# Fitting a nanobody to the helical face of a Tox-MPTase3 domain-containing protein

The surface covered by this nanobody is a mostly helical patch on a bacterial Tox-MPTase3 domain-containing protein. Lysine and arginine side chains lie among nonpolar and aromatic ones, offering both charged groups to pair with and carbon surfaces to pack against.

Target sequence: MKMSKTDIRKYPKLAYYVKVNLPQVVHVPAIVQALKKIANLNDVKLRDALIWGKGPQIKVTYLVDAYGEFSPNQQSNELRIDTSLVTDFEKGRGKRMARAGNVYLVGITLLHELTHWGDDQNGIDRPGEEGEEFEKLVYGKLLY

Starting nanobody, numbered sequentially rather than by an antibody scheme: EVQLVESGGGLVQAGGSLRLSCVASGIIVSESTLAWYRQPPGNERDWVATIDDEGTSYADSVKGRFTVSRDNAKNTLYLQMNSLEPEDTATYYCWDFDRDIWGQGTLVTVSS

Here is the predicted structure of the unmutated complex.
């Protein structure tokens, strides 16, 4: 995943999380298995998606009634995340209780949108369903 | 070892100015992504400004009043604070993006 220099400067804690922490999910079998199953990502594509400076661009922007967004066909290499969610994360907020313990909503949201990106890379996208399947499989419930 | 040391905090009257310094060792300031944060008494730590090799960004609450800059020869990051308000009262920290390292902070108190 990658971010514009402007977004890195405005959301430096998120940028650090995406650079350093989010790629570590390749060592979490439950997440890897779910991403392979739901998003049809092989090991190479998954690693390339998560490496800082490769894969999809994260864009922090205002979203109406959504934490994250993905658009197939146009902007198909962009994962959008809501500004208020990121601002809460920058303040140390946005933890949720899940099956595997405490998780950050920004991480859940980005991995959710990555399922749509993964399916689009294979010529398939099922808006809203893949991300919900991923959250239920890994966290045991949908997280708000 | 990387170290960041803030200084220049103090008591200032509203409308006044103050310049904070963050002296770095173990990193090259001109090649780093560095940020200023502040923590008001009894509140969470808030982002203030970030500088990198291509530009700067500021929180809306400080735009036009605060300026981040650096002196590469002194390996030092600066925060110039103008038109200070009582709401700017906080402990100010510098932060290194690449290493997730904080300075010790310097207290700024703005009296009305």
């Amino acid at each position: 995943m990658k971010m514009s220099k402007t977004d890195i400067r405005k959301y430096p804690k998120l940028a650090y999380y995406v650079k350093v922490n989010l790629p570590q999910v390749v060592h979490v079998p439950a997440i890897v298995q779910a991403l392979k199953k739901i998003a049809n990502l092989n090991d190479v594509k998954l690693r390339d998606a998560l490496i800082w400076g490769k894969g999809p661009q994260i864009k922090v922007t205002y979203l109406v009634d959504a934490y994250g967004e993905f658009s197939p066909n146009q902007q198909s290499n962009e994962l959008r995340i809501d500004t208020s969610l990121v601002t809460d994360f920058e303040k140390g907020r946005g933890k949720r209780m899940a099956r595997a313990g405490n998780v950050y909503l920004v991480g859940i949201t980005l991995l959710h949108e990555l399922t749509h990106w993964g399916d689009d890379q294979n010529g398939i996208d099922r808006p809203g369903e893949e991300g919900e399947e991923f959250e239920k499989l890994v966290y045991g419930k949908l997280l708000y | 070892e990387v170290q960041l040391v803030e200084s220049g905090g103090g008591l200032v009257q509203a409308g006044g100015s103050l310049r904070l310094s963050c002296v770095a060792s173990g990193i090259i300031v001109s090649e780093s992504t560095l940020a200023w944060y502040r923590q008001p008494p009894g509140n969470e730590r808030d982002w203030v400004a970030t500088i990198d090799d291509e530009g700067t960004s500021y929180a809306d609450s400080v735009k036009g009043r605060f300026t981040v800059s650096r002196d590469n020869a002194k390996n030092t990051l600066y925060l110039q604070m103008n038109s200070l308000e009582p709401e700017d009262t906080a402990t100010y920290y510098c932060w290194d993006f690449d290493r997730d390292i904080w300075g010790q902070g310097t207290l700024v108190t703005v009296s009305s």

At the start, the binder's CDR2 loop faces target K5 and R9, while CDR3 covers target P12, K13, A15, Y16 and K19. Framework residues add contacts, including target E90 and R93. All structures and binding changes here come from computer prediction, not laboratory measurement. Each mutant is built on the current lead, the best design so far, and compared with it.

## T50I + D53N

After T50I + D53N, the predicted affinity is higher, and this mutant becomes the current lead. In CDR2, isoleucine keeps threonine's packing against target R9 but gives up its hydrogen bond to that residue's backbone. Asparagine turns a salt bridge with target K5 into a hydrogen bond.

The binder also shifts: its F97 reaches target I8 and its D46 pairs with target K13, while framework contacts with target K10, E90 and R93 are lost. Neither change can be credited alone.

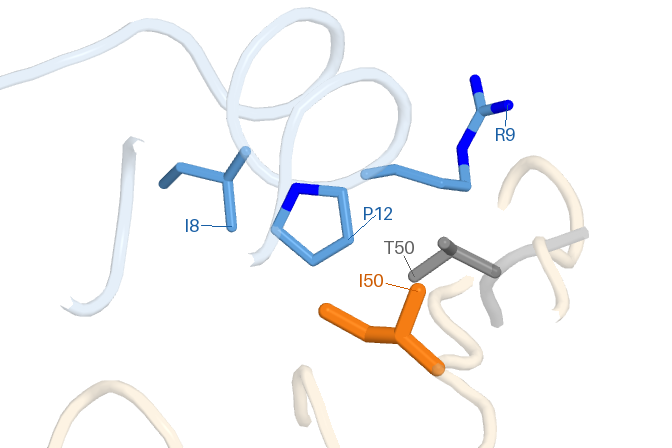
T50I beside target I8, R9 and P12, with the old side chain gray, the new one orange and target residues blue. Throughout, dashed lines are the polar contacts of just the one model drawn; some don't hold up in repeat predictions, and the text doesn't count them.

## D52L + F97Y

D52L + F97Y is predicted to make a far looser binder than the current lead. In CDR2, D52 forms a salt bridge with target R9, which leucine cannot do. In CDR3, F97 nestles among target I8, A15, K19 and W52, where an added hydroxyl may fit poorly. The mutant cannot be placed reliably on the target, so both explanations are inferences.

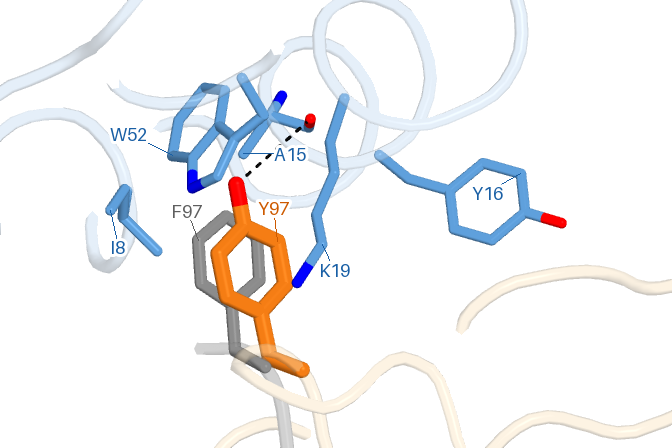
F97Y with target I8, A15, Y16, K19 and W52.

## T33W + D98E

With T33W + D98E, the binder is expected to hold the target much more loosely. T33 in CDR1 only grazes target K5 and I8, and tryptophan may be too bulky there. D98 in CDR3 hydrogen-bonds through its backbone to target K19; glutamate keeps the charge but lengthens the side chain. No dependable binding arrangement emerges to show which matters.

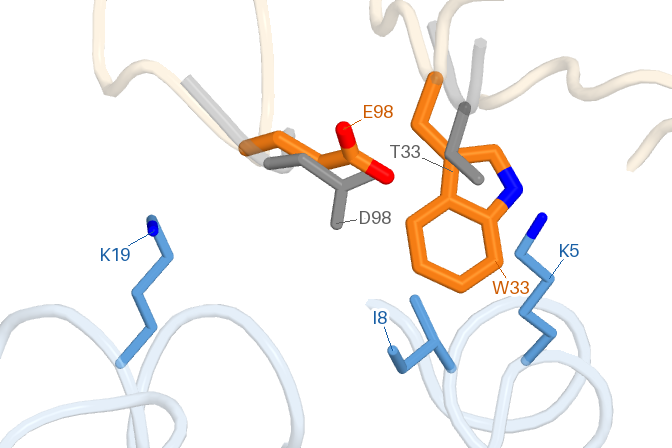
T33W + D98E with target K5, I8 and K19.

## E54N + G55Y

Compared with the current lead, the mutant carrying E54N + G55Y shows a loss of predicted affinity. Asparagine removes a CDR2 salt bridge to target R9, while the new tyrosine rests against that arginine. Binder S57 loses its hold on target R9, and binder N53 its hydrogen bond to target K5. New contacts from binder T33 and D52 apparently do not compensate.

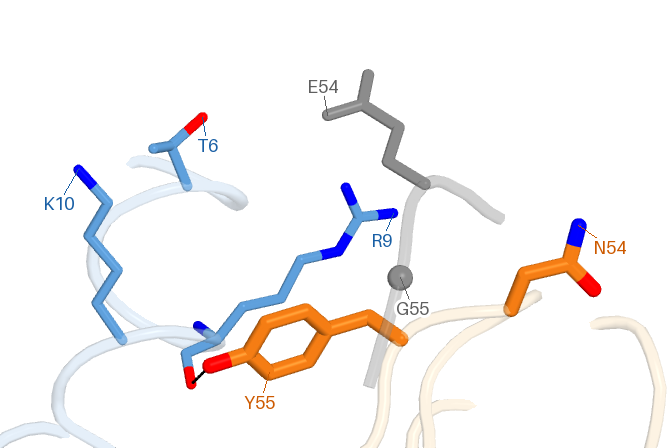
E54N + G55Y with target T6, R9 and K10.

## I50N + N53H

For I50N + N53H, computed binding goes down sharply. In CDR2, a polar amide replaces the isoleucine lying against target R9, and a larger ring replaces the asparagine bonded to target K5. Either could disturb the loop's fit, but the modelled complex is too uncertain to tell.

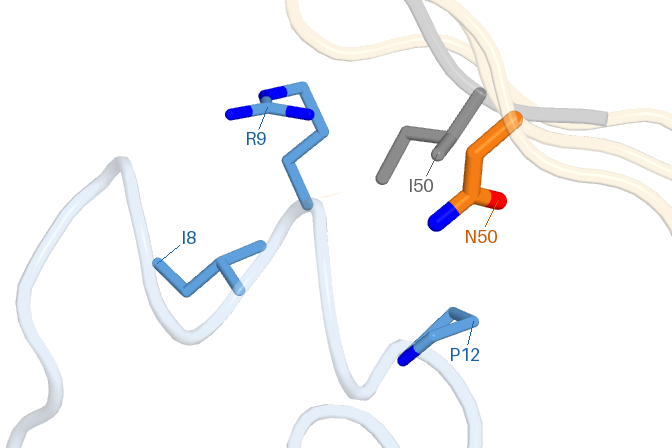
I50N with target I8, R9 and P12.

## I50E

After I50E, the modelled affinity is lower. Glutamate trades nonpolar packing on target R9 for a salt bridge, but the binder shifts. Despite some new contacts, it loses the bridges from its D52 to target R9 and its D46 to target K13. A new charge pair can evidently come at the expense of existing ones.

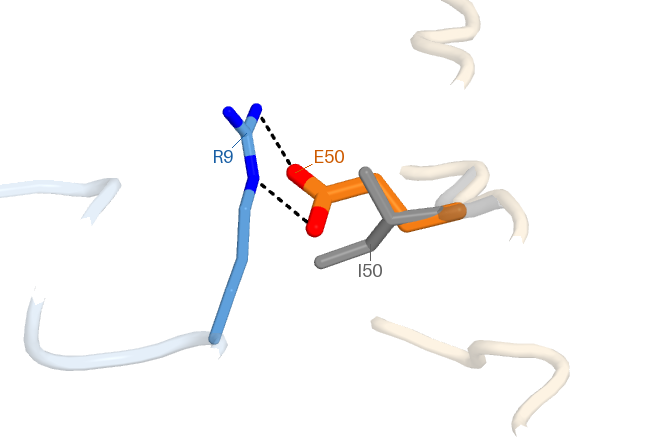
I50E with target R9, the old binder laid onto the new pose.

## D52Y

D52Y is expected to make a much looser binder than the current lead. This CDR2 aspartate touches target K5 and pairs with target R9, so it sits between two positive side chains. Tyrosine is neutral and much larger, and leaves the binder without a credible placement. This single change shows that the position matters, though it does not separate charge from size.

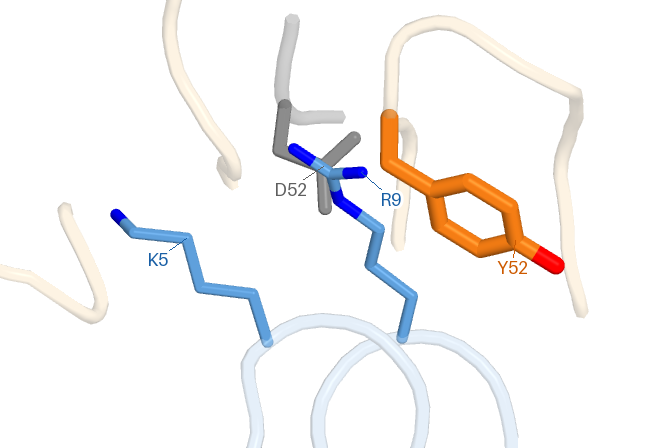
D52Y with target K5 and R9.

## D52T + G55D

With D52T + G55D, the nanobody is predicted to bind far more loosely. Threonine is close to aspartate in size but cannot keep the salt bridge to target R9. An acid at binder position 55, where glycine only skims that arginine, brings no rescue and may do harm itself. No reliable complex emerges, consistent with a need for negative charge at position 52 specifically.

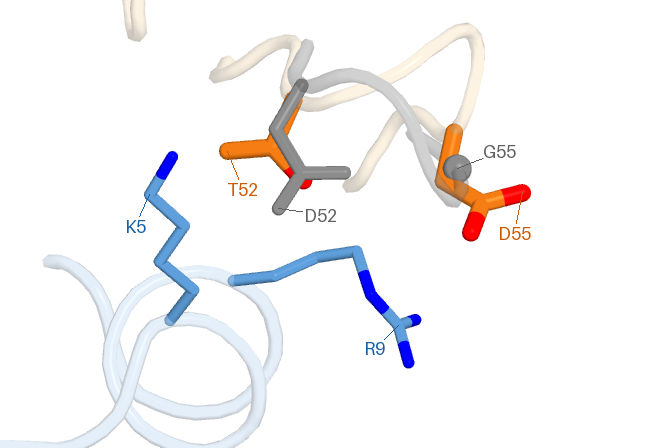
D52T + G55D with target K5 and R9.

## D100A

Relative to the current lead, the D100A mutant shows a gain in predicted affinity, and the change is carried forward. Before the change, this CDR3 aspartate lies against target K19 without forming a salt bridge. Alanine hardly reaches the lysine, while binder D52 gains packing on target R9. Removing a carboxylate that has no bonding partner on the target may lower the cost of shedding water at the interface.

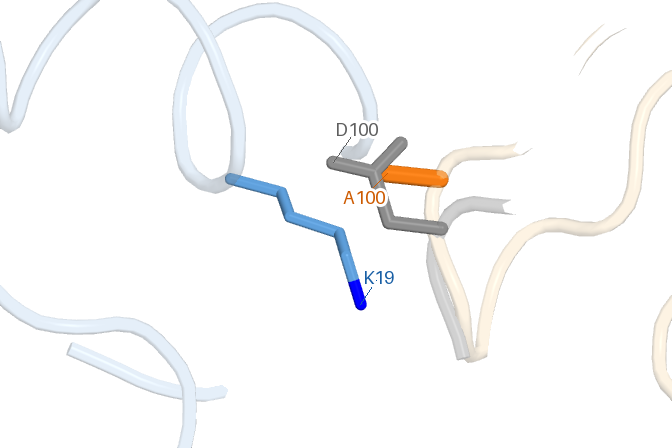
D100A with target K19.

## I50N + E54I

For I50N + E54I, modelled binding falls steeply. In CDR2, asparagine only brushes target I8, R9 and P12, losing isoleucine's packing on the arginine. Position 54 exchanges its salt bridge with that arginine for nonpolar contact, and binder N53 loses its bond to target K5. Hydrophobic bulk at 54 apparently cannot make up for these losses.

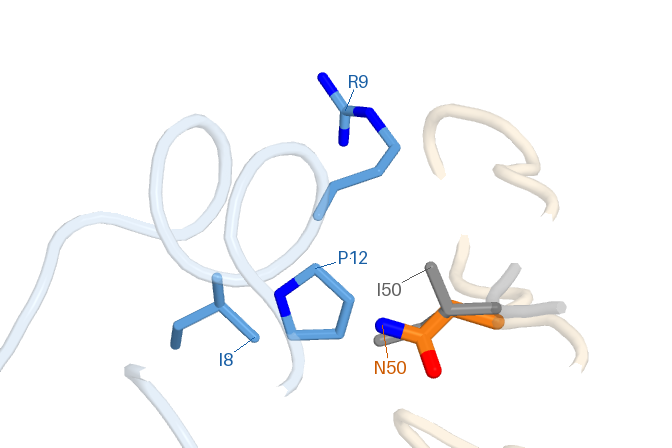
I50N with target I8, R9 and P12.

## N53Q + S57E

After N53Q + S57E, the predicted affinity is about the same, so the current lead stays. In CDR2, glutamine preserves the amide and its hydrogen bond to target K5. Glutamate still lies against target R9, but loses serine's bond to its backbone and forms no salt bridge. Neighboring opposite charges do not always pair.

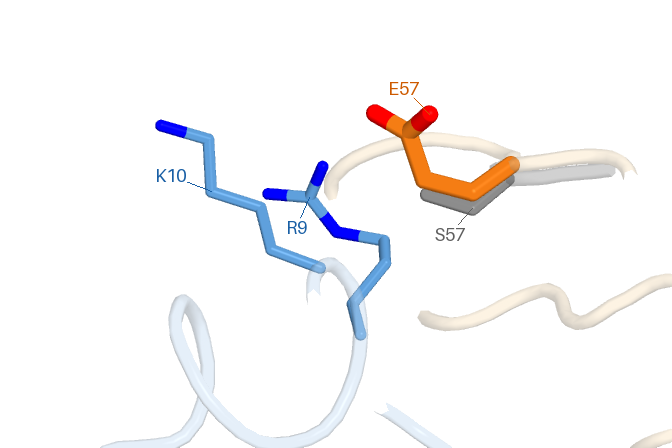
S57E with target R9 and K10.

## A35I + T56Y

A35I + T56Y is predicted to make a tighter binder, which becomes the current lead. Position 35 in CDR1 has no consistent target contact before or after, and position 56 in CDR2 remains at the fringe of target R9. Direct contacts therefore do not explain the gain.

The effect may be indirect: binder I50 now packs against target I8 and P12 as well as R9, although binder S57 loses its hydrogen bond to the target backbone.

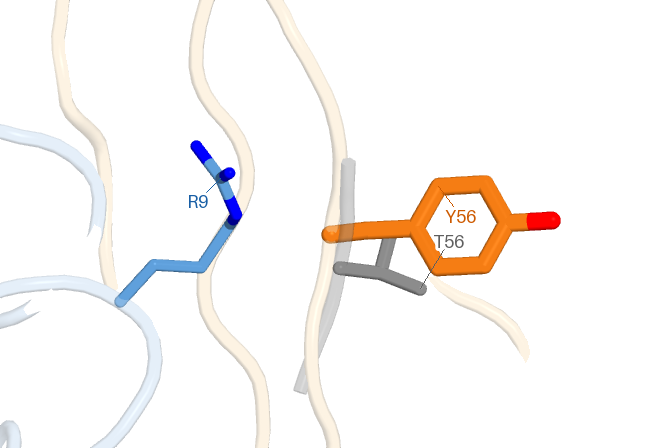
T56Y with target R9.

## F97V + D98T

With F97V + D98T, the binder is computed to hold the target far more weakly. Valine is probably too short to span target I8, A15, K19 and W52 as the phenyl ring does. Both new side chains also branch near the backbone, which could disturb the two CDR3 backbone bonds to target K19. The mutant has no trustworthy placement to confirm either idea.

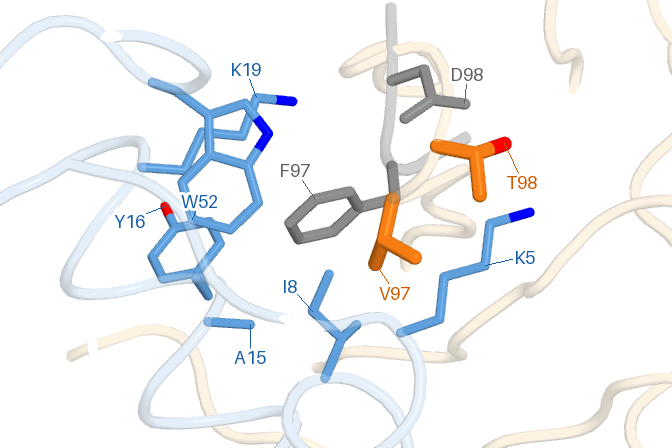
F97V + D98T with target K5, I8, A15, Y16, K19 and W52.

## S57E + W95V

Against the current lead, the mutant carrying S57E + W95V shows a large loss of predicted affinity. W95 in CDR3 lays its broad ring against target Y16 and V20, whereas valine makes no lasting contact. Glutamate at binder position 57 keeps the packing on target R9 and is tolerated alongside N53Q, so the missing tryptophan is the likelier cause.

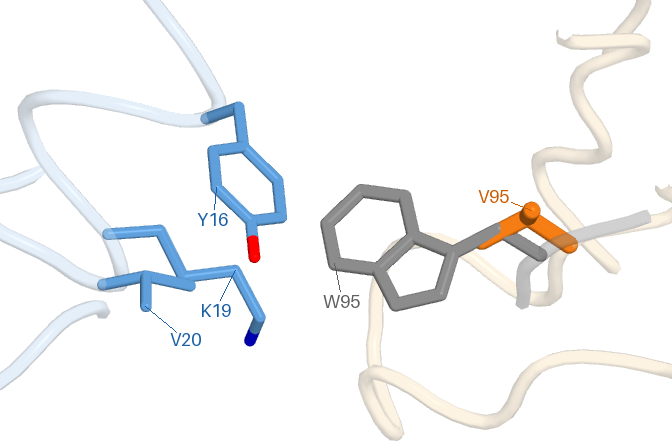
W95V with target Y16, K19 and V20.

## I50T + N53D

For I50T + N53D, predicted binding goes down. Restoring these starting CDR2 residues recovers the salt bridge to target K5 and the bond from binder S57 to the target backbone. However, threonine scarcely meets target R9, whereas isoleucine covers I8, R9 and P12. The recovered polar contacts seem to be worth less than this packing.

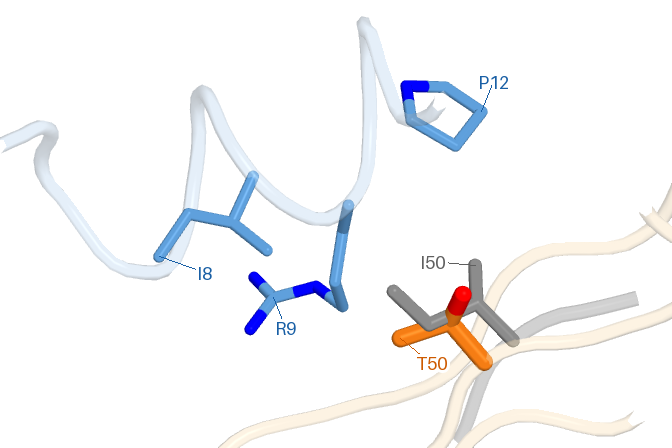
I50T with target I8, R9 and P12.

## I50T + D98N

After I50T + D98N, the expected affinity is far lower. Threonine reduces the nonpolar surface that CDR2 offers target I8, R9 and P12, and asparagine removes a CDR3 charge near target K19. The drop exceeds that for I50T + N53D, hinting that the binder's D98 side chain matters, but the complex is too uncertain to show how.

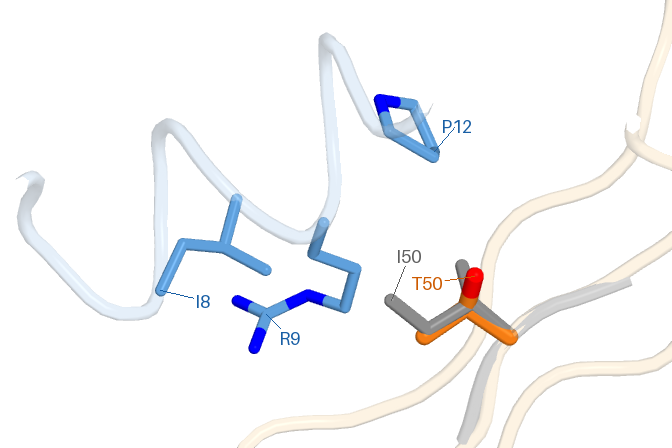
I50T with target I8, R9 and P12, the mutant laid onto the earlier design's pose.

## N53D + Y56A

N53D + Y56A is predicted to leave binding neither appreciably tighter nor looser, and the current lead stays. In CDR2, aspartate forms a salt bridge with target K5, and alanine, like tyrosine, only grazes target R9. Binder E54 and S57 regain polar contacts with that arginine. Unless these effects cancel, neither the amide at 53 nor the ring at 56 seems essential.

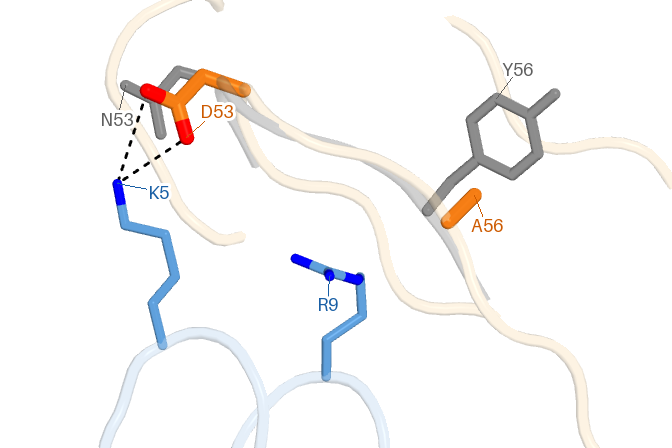
N53D + Y56A with target K5 and R9.

## G55D + D98E

With G55D + D98E, the nanobody is modelled as binding much more loosely. The new CDR2 aspartate presses against target R9, and the CDR3 glutamate retains the backbone bond to target K19. Elsewhere, binder I50 loses target P12 and binder N53 loses its bond to target K5. Replacing a flexible glycine may strain CDR2, or the longer acid may unsettle CDR3; neither is tested alone.

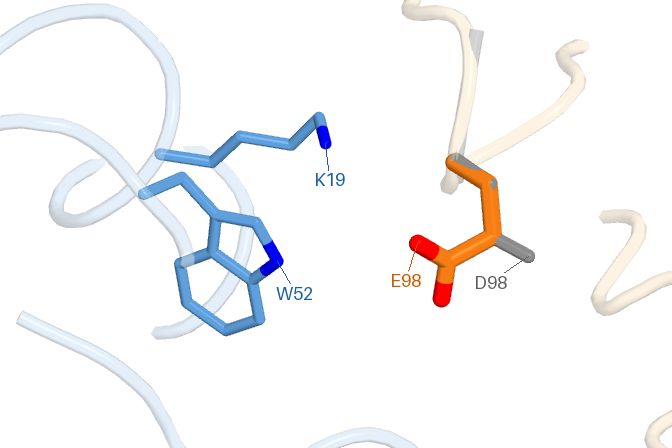
D98E with target K19 and W52.

## The resulting design

The best design carries A35I + T50I + D53N + T56Y + D100A. Its predicted binding is far better than that of the starting nanobody, with moderate confidence in the modelled interface.

Final sequence: EVQLVESGGGLVQAGGSLRLSCVASGIIVSESTLIWYRQPPGNERDWVAIIDNEGYSYADSVKGRFTVSRDNAKNTLYLQMNSLEPEDTATYYCWDFDRAIWGQGTLVTVSS

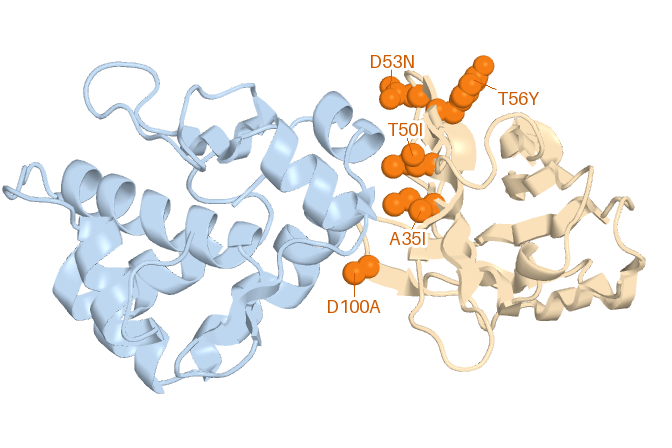
The whole final complex, with the target pale blue, the binder pale orange and side chains that differ from the start as orange spheres.

## What this target wants from a binder

In CDR2, the predictions favor nonpolar isoleucine at 50, against target I8, R9 and P12, and aspartate at 52, paired with target R9. Single changes support both. Binder position 53 appears to accept an amide or an acid that can bond to target K5.

In CDR3, they favor tryptophan at 95 against target Y16 and V20, phenylalanine at 97 among target I8, A15, K19 and W52, and aspartate at 98 beside target K19, though this evidence comes from paired changes. At binder position 100, small, neutral alanine is preferred to aspartate. The binder's I35 and Y56 help as a pair, perhaps indirectly.

The predictions disfavor polar residues at binder position 50, replacing D52 and shrinking the CDR3 aromatics, and every mutant that alters binder G55 or D98 fares worse. Although this target surface is rich in positive charge, they favor keeping close nonpolar packing around one well-placed salt bridge over adding more acids.